# Side-chain edits at a minibinder interface with HmuY

This site on Porphyromonas HmuY combines aromatic and aliphatic side chains with loops rich in proline and glycine. A binder has to cover an uneven nonpolar surface while accommodating the polar backbone groups within it.

Target sequence: MNRTIFISLVILAALSLTSCGKKPGEAPSPDASAKEYTQSKPTEFQGEWIYFSFATGKEVGGVTESNYQERSDWDIAFNSFFFRTNSGKSGKGKGGALKTDKQNLADVKEAPITGYGIDEDYVALGYNGKVIEHKTTANVVLSGISKIQLQPRVDIRLGEAIRFQGPPPTYTPNENIFIIRTADGKYAKVKFVSYSNAEGRPGYISFKYVYQADGSTKLN

Starting minibinder, 66 residues: MSKKEEKEKLEKELQELLIKVLRKKFGKENVSKEKAKEIASMLLYQQEYSNEELKEKIEEAKKELE

The two are predicted to dock like this:
Amino acid sequence: MNRTIFISLVILAALSLTSCGKKPGEAPSPDASAKEYTQSKPTEFQGEWIYFSFATGKEVGGVTESNYQERSDWDIAFNSFFFRTNSGKSGKGKGGALKTDKQNLADVKEAPITGYGIDEDYVALGYNGKVIEHKTTANVVLSGISKIQLQPRVDIRLGEAIRFQGPPPTYTPNENIFIIRTADGKYAKVKFVSYSNAEGRPGYISFKYVYQADGSTKLN
Amino acid sequence: MSKKEEKEKLEKELQELLIKVLRKKFGKENVSKEKAKEIASMLLYQQEYSNEELKEKIEEAKKELE
Repeated sequence: MNRTIFISLVILAALSLTSCGKKPGEAPSPDASAKEYTQSKPTEFQGEWIYFSFATGKEVGGVTESNYQERSDWDIAFNSFFFRTNSGKSGKGKGGALKTDKQNLADVKEAPITGYGIDEDYVALGYNGKVIEHKTTANVVLSGISKIQLQPRVDIRLGEAIRFQGPPPTYTPNENIFIIRTADGKYAKVKFVSYSNAEGRPGYISFKYVYQADGSTKLN
Repeated sequence: MSKKEEKEKLEKELQELLIKVLRKKFGKENVSKEKAKEIASMLLYQQEYSNEELKEKIEEAKKELE
């Protein structure tokens, strides 16, 4: 009579499901139905990324720097405060990202069908005793603009979904709601919450989201 | 000097060197001191360094400026 204990990291939006505080027949707000995600482990500069699927609500295993462009089972990916969607130079999917002008998930009721930025060639800066220009692919809407490869080199914007400022270093989630188009052309609205884990260590993306699994543009 | 105080001193020294390295690498016309300071901070805190690693990075940065 041995029970196999299957331990899954499940992020519950318990505050959004407070049944004791709600009267029968009251429709839940979109925020009340939102799911939460927290990145399970840190990443390294020039290392592997972490890939996520809205359909499963889980990180996707087996996606690597050698195969990510051919995989269709991930929607958004993270390395530090840089992001990929399954689109453009990062993959063959129908993905992309759009930054809305709204600050509350409840205020985003429908996904636009156009205006999504797709992934492109990108330069990430790092340091290992020398300044490294790491050529990669990323989503500019989520990651910020990098123009290091271009002449003249005029501006670098350090993050967008998560903004870096310093010194002292700070990592601030963008207050605006983003819409992520998935690899298969569906929509999720996303509020970035944190760049820290529960112990306060930076390098861990956290967000709340509402995913429309039926493929419509409805996000209410 | 405590290890924490030494780390802060080494971090400050490395940050100042990185400002110079960035402006040398990308051109002073293209990267202001203010922007280089922000980038240097990002590079310094991209990962956590021990005091020995900071000393090594300081020497490497000095060599790049030679």

All structures and outcomes here are computed, and none is measured in a laboratory. Each design is made from the working design, the best so far, and compared with it.

## Helix 2 and its flanking helices

M42I edits a helix 2 methionine that lies against target F81, L125, L158 and F164. The variant is predicted to perform far worse than the working design. The model cannot place it reliably, so its contacts are unknown. Branching near the backbone may fit this hydrophobic pocket poorly.

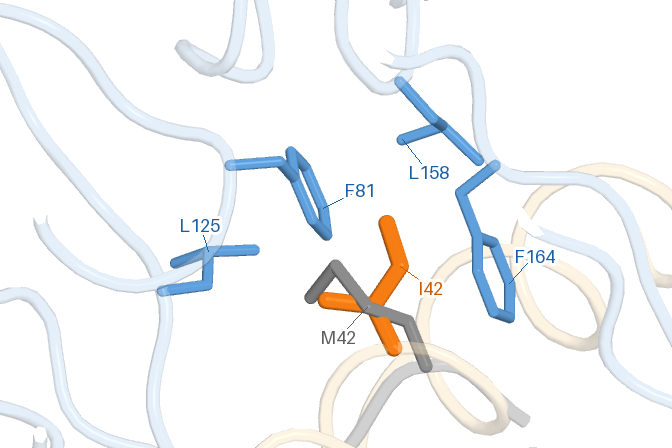
M42I is shown with target F81, L125, L158 and F164, with the old side chain gray, the new one orange and the target residues blue. These views use one predicted model apiece and draw its polar contacts as dashes; the discussion ignores those that don't recur across predictions.

Y45W enlarges a helix 2 ring that rests on target P169. Per the model, it probably impairs recognition. The tryptophan retains that contact and reaches target R3 and I5, which suggests that extra surface does not repay extra bulk here.

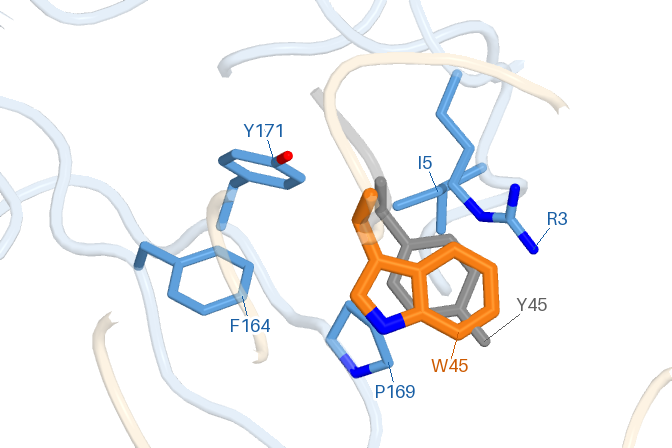
Y45W is shown with target R3, I5, F164, P169 and Y171.

Q15W replaces a helix 1 glutamine that touches target P167. It strengthens predicted binding and enters the working design. The partner is still P167, but a broad indole face probably covers the proline ring better than an amide does.

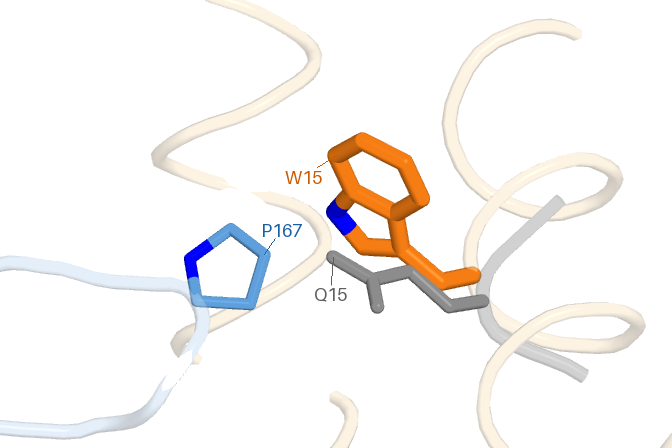
Q15W is shown beside target P167.

E60W alters a helix 3 glutamate next to target G129. With this edit, the modelled interaction is severely undermined, and no dependable binding arrangement emerges. One possibility is that the target loop leaves too little room for an indole.

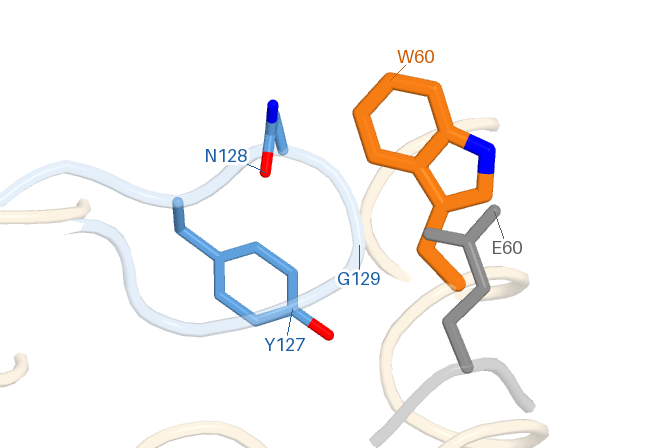
E60W is shown with target Y127, N128 and G129.

M42K puts a charge in place of the methionine contacting target F81, L158 and F164. Predicted binding moves sharply downward. The lysine meets target F82 and L158 and hydrogen-bonds to the L125 backbone, but that bond probably cannot offset burying a charge. Methionine stays.

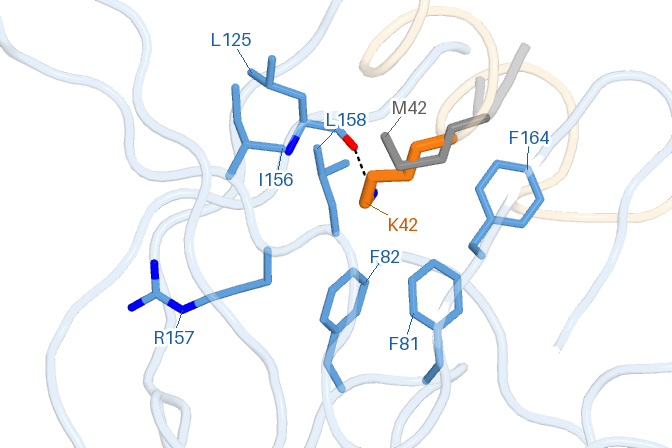
M42K is shown among target F81, F82, L125, L158 and F164.

## Around the target strand bearing Y127

Q47N shortens a helix 2 glutamine that has no persistent target contact. The variant is predicted to outperform the working design and is carried forward. The asparagine only grazes target Y127, so direct contacts do not explain the gain.

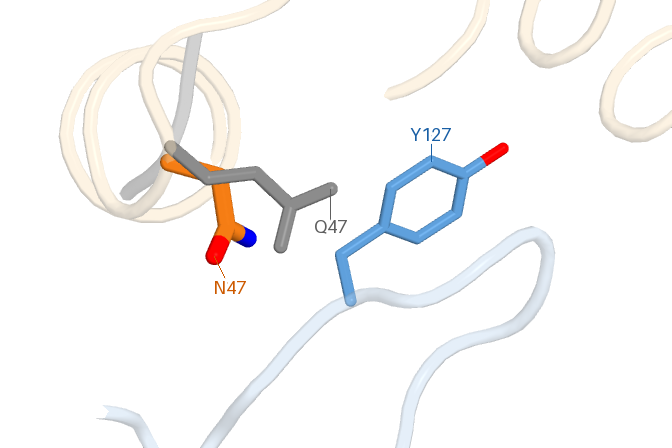
Q47N is shown near target Y127.

Y49I replaces a binder loop tyrosine that hydrogen-bonds to the backbone of target Y127. Per the model, it probably leaves recognition intact. The isoleucine makes no lasting contact, implying that the bond contributes little. With no gain, the working design keeps tyrosine.

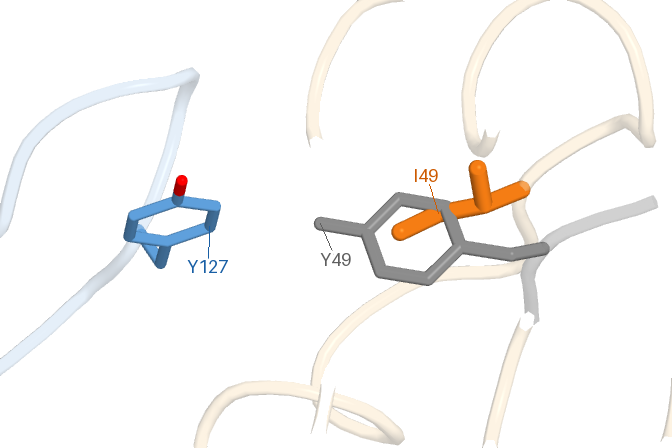
Y49I is shown near target Y127.

S41T, L43I and E48R come together. Binder S41 lies on target F164, G166 and P167, binder L43 covers target L125, G126 and Y127, and binder E48 brushes target R201. The combination greatly weakens predicted binding. The binder shifts, its T41 and I43 lose target P167 and Y127 respectively, and its R48 bonds to the target T43 backbone. A salt bridge from binder K25 to target E133 also disappears. Beta-branched residues may disturb the seating of helix 2, although no single edit can be blamed.

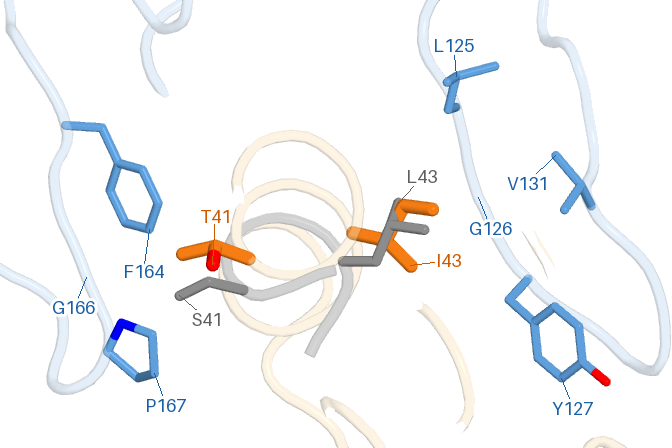
L43I and S41T are shown with target L125, G126, Y127, F164, G166 and P167.

The next design combines L14V, E38I and L43V. Binder L14 lightly touches target Y127, binder E38 skims target L158 and F164, and binder L43 spans target L125 to Y127. With these edits, the computed interaction is heavily undermined. In the binder, V14 loses contact, I38 settles on target L158, V43 keeps the leucine's partners, and K35 loses its hold on target I156. All three new residues are beta-branched and may suit these helices poorly, but their effects are not separated.

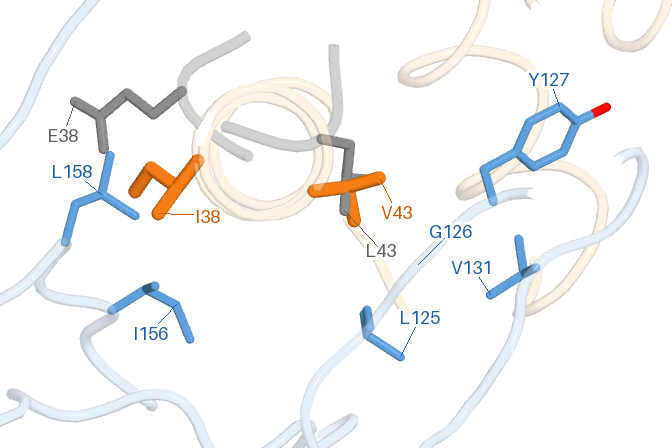
L43V and E38I are shown with target L125, G126, Y127, I156 and L158.

F26M removes a helix 1 ring seated on target V131, E133 and I148. Per the model, binding moves downward. The methionine makes only glancing contact with target L125, I148 and L150, and binder K25 loses its salt bridge. A rigid ring probably fills this patch better than a flexible chain.

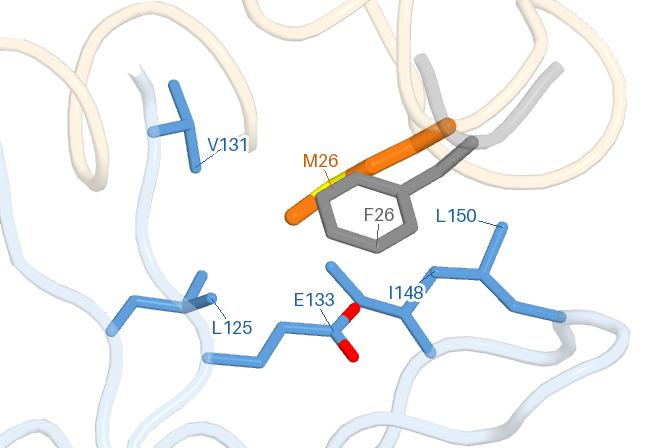
F26M is shown with target L125, V131, E133, I148 and L150.

## The proline-rich target loop and its surroundings

Y45A, E48M and K57I are applied together. Binder Y45 rests on target P169, and binder E48 scarcely reaches target R201. Binder K57, in helix 3, lies along target Y127 to G129 and hydrogen-bonds to Y127 through its own backbone. The variant is predicted to perform better than the working design, and all three edits are kept.

The binder shifts, and its A45 nestles against target F81, F164 and Y171, with the alanine backbone bonding to Y171. Binder M48 engages target E44 and P202, while binder I57 retains target Y127. Binder E8 and E11 reach target P168 and P169, though the K25 salt bridge is lost. Removing the tyrosine ring may let helix 2 sit closer, but the gain belongs to the set.

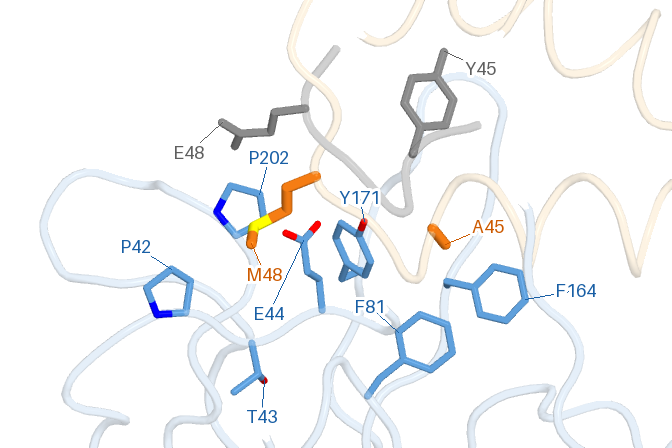
E48M and Y45A are shown with target E44, F81, F164, Y171 and P202.

S41Y enlarges a serine that touches target F164 and hydrogen-bonds to the G166 backbone. Per the model, it probably impairs recognition severely. The tyrosine preserves both interactions and adds target Q165, P167 and P169, so the contacts alone do not explain the loss. Its bulk may hinder the close approach of helix and loop.

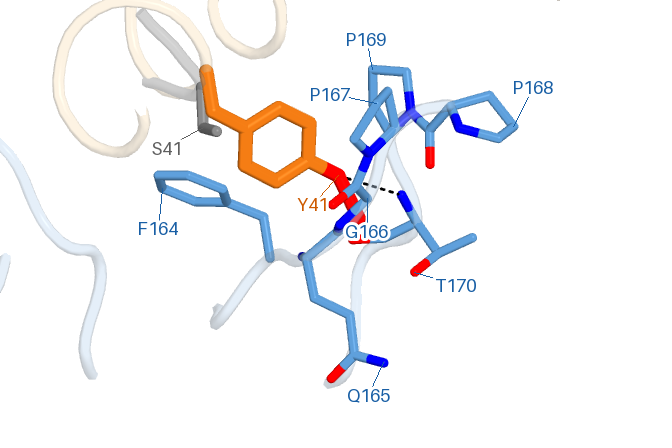
S41Y is shown along target F164 to T170.

E38Y replaces the helix 2 glutamate at the fringe of target L158 and F164. It greatly weakens predicted binding. The tyrosine leans on target L158, which offers no clear explanation. The earlier design containing I38 also fares badly, so a polar, helix-favoring residue may suit this position.

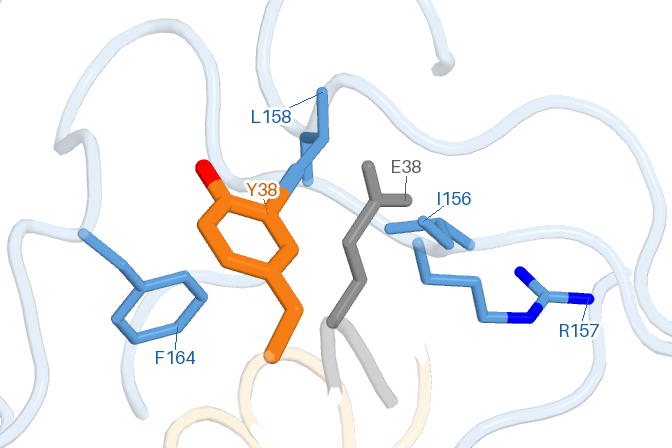
E38Y is shown with target I156, R157, L158 and F164.

W15E exchanges the indole on target P167 for a carboxylate. Due to this edit, the modelled interaction is undermined. The glutamate still touches P167 and binder K25 regains its salt bridge, but binder E8 and E11 leave the neighboring prolines. Both glutamine and glutamate trail tryptophan, consistent with a benefit from ring-on-proline packing.

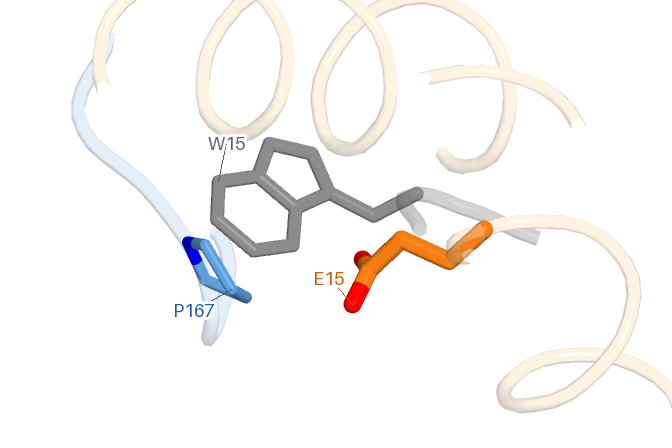
W15E is shown beside target P167.

A45M lengthens the alanine tucked against target F81, F164 and Y171. Predicted binding moves downward relative to the working design. The methionine lies on target P169 instead, as tyrosine and tryptophan do, and the bond to Y171 is gone. The aromatic recess appears to admit only a small side chain.

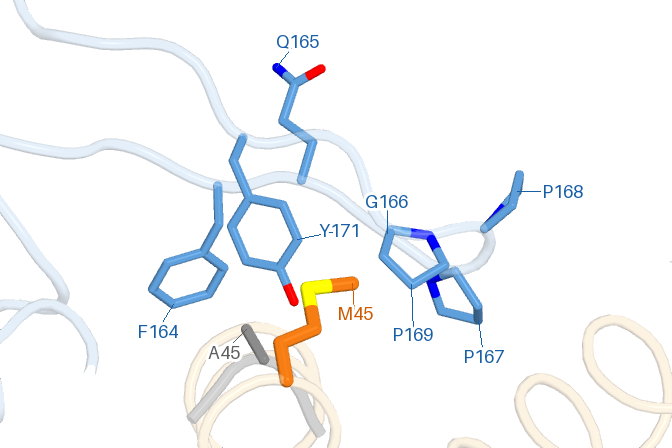
A45M is shown with target F164 to P169 and Y171.

N47G removes a helix 2 side chain in faint contact with target E44, F45, Q46 and Y127. The variant is predicted to perform better than the working design and replaces it. Glycine has no stable target contact, but binder I57 extends onto target N128 and G129. Meanwhile, binder Q46 loses a backbone bond to target F45, and binder M48 releases target E44. Each shortening at position 47 helps, perhaps by letting nearby residues settle.

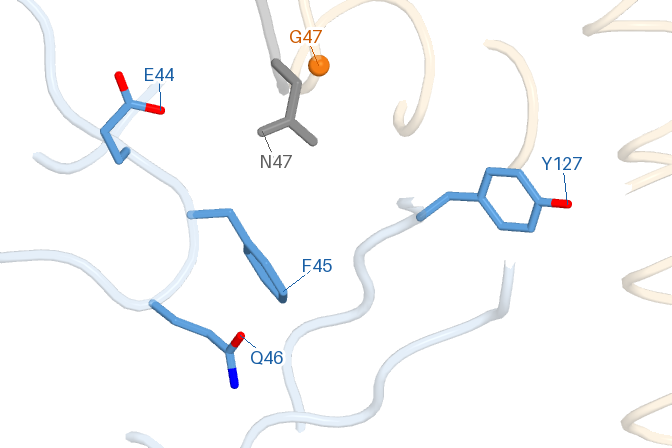
N47G is shown with target E44, F45, Q46 and Y127.

## The complete interface

The best design carries Q15W, Y45A, Q47G (by way of asparagine), E48M and K57I. It is predicted to bind far better than the start, and its interface is modelled with confidence.

Final sequence: MSKKEEKEKLEKELWELLIKVLRKKFGKENVSKEKAKEIASMLLAQGMYSNEELKEIIEEAKKELE

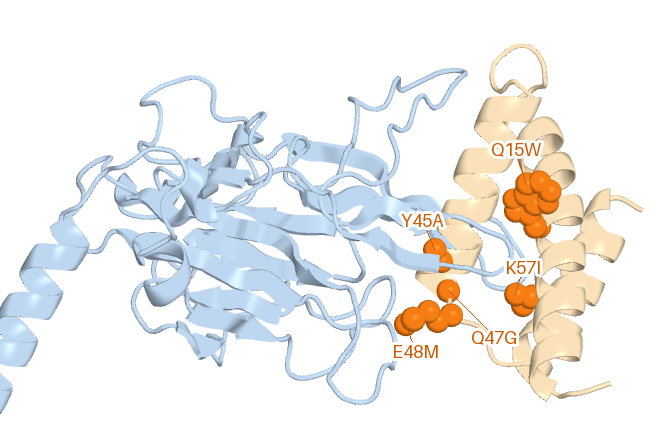
The final complex is shown with the target pale blue, the binder pale orange and the side chains that differ from the start as orange spheres.

The predictions favor a closely seated helix 2. Binder M42 supplies an unbranched, uncharged chain to target F81, F82, L158 and F164, while binder L43 covers target L125 to Y127 and binder Q46 bonds to the target L125 backbone. Small residues are preferred around them: serine at 41, alanine at 45 and glycine at 47. On helix 1, aromatic rings are favored at 15, against target P167, and at 26, against the patch around target V131. Binder M48 and I57 add nonpolar contacts at the edges, although they are supported only jointly with A45.

The predictions disfavor isoleucine or lysine at binder position 42, large side chains at 41 and 45, and aromatic replacements for the glutamates at 38 and 60. Combinations that bring several beta-branched residues into helix 2 also fare poorly. At this site, touching more of the target does not by itself improve predicted binding, and a smaller side chain sometimes does.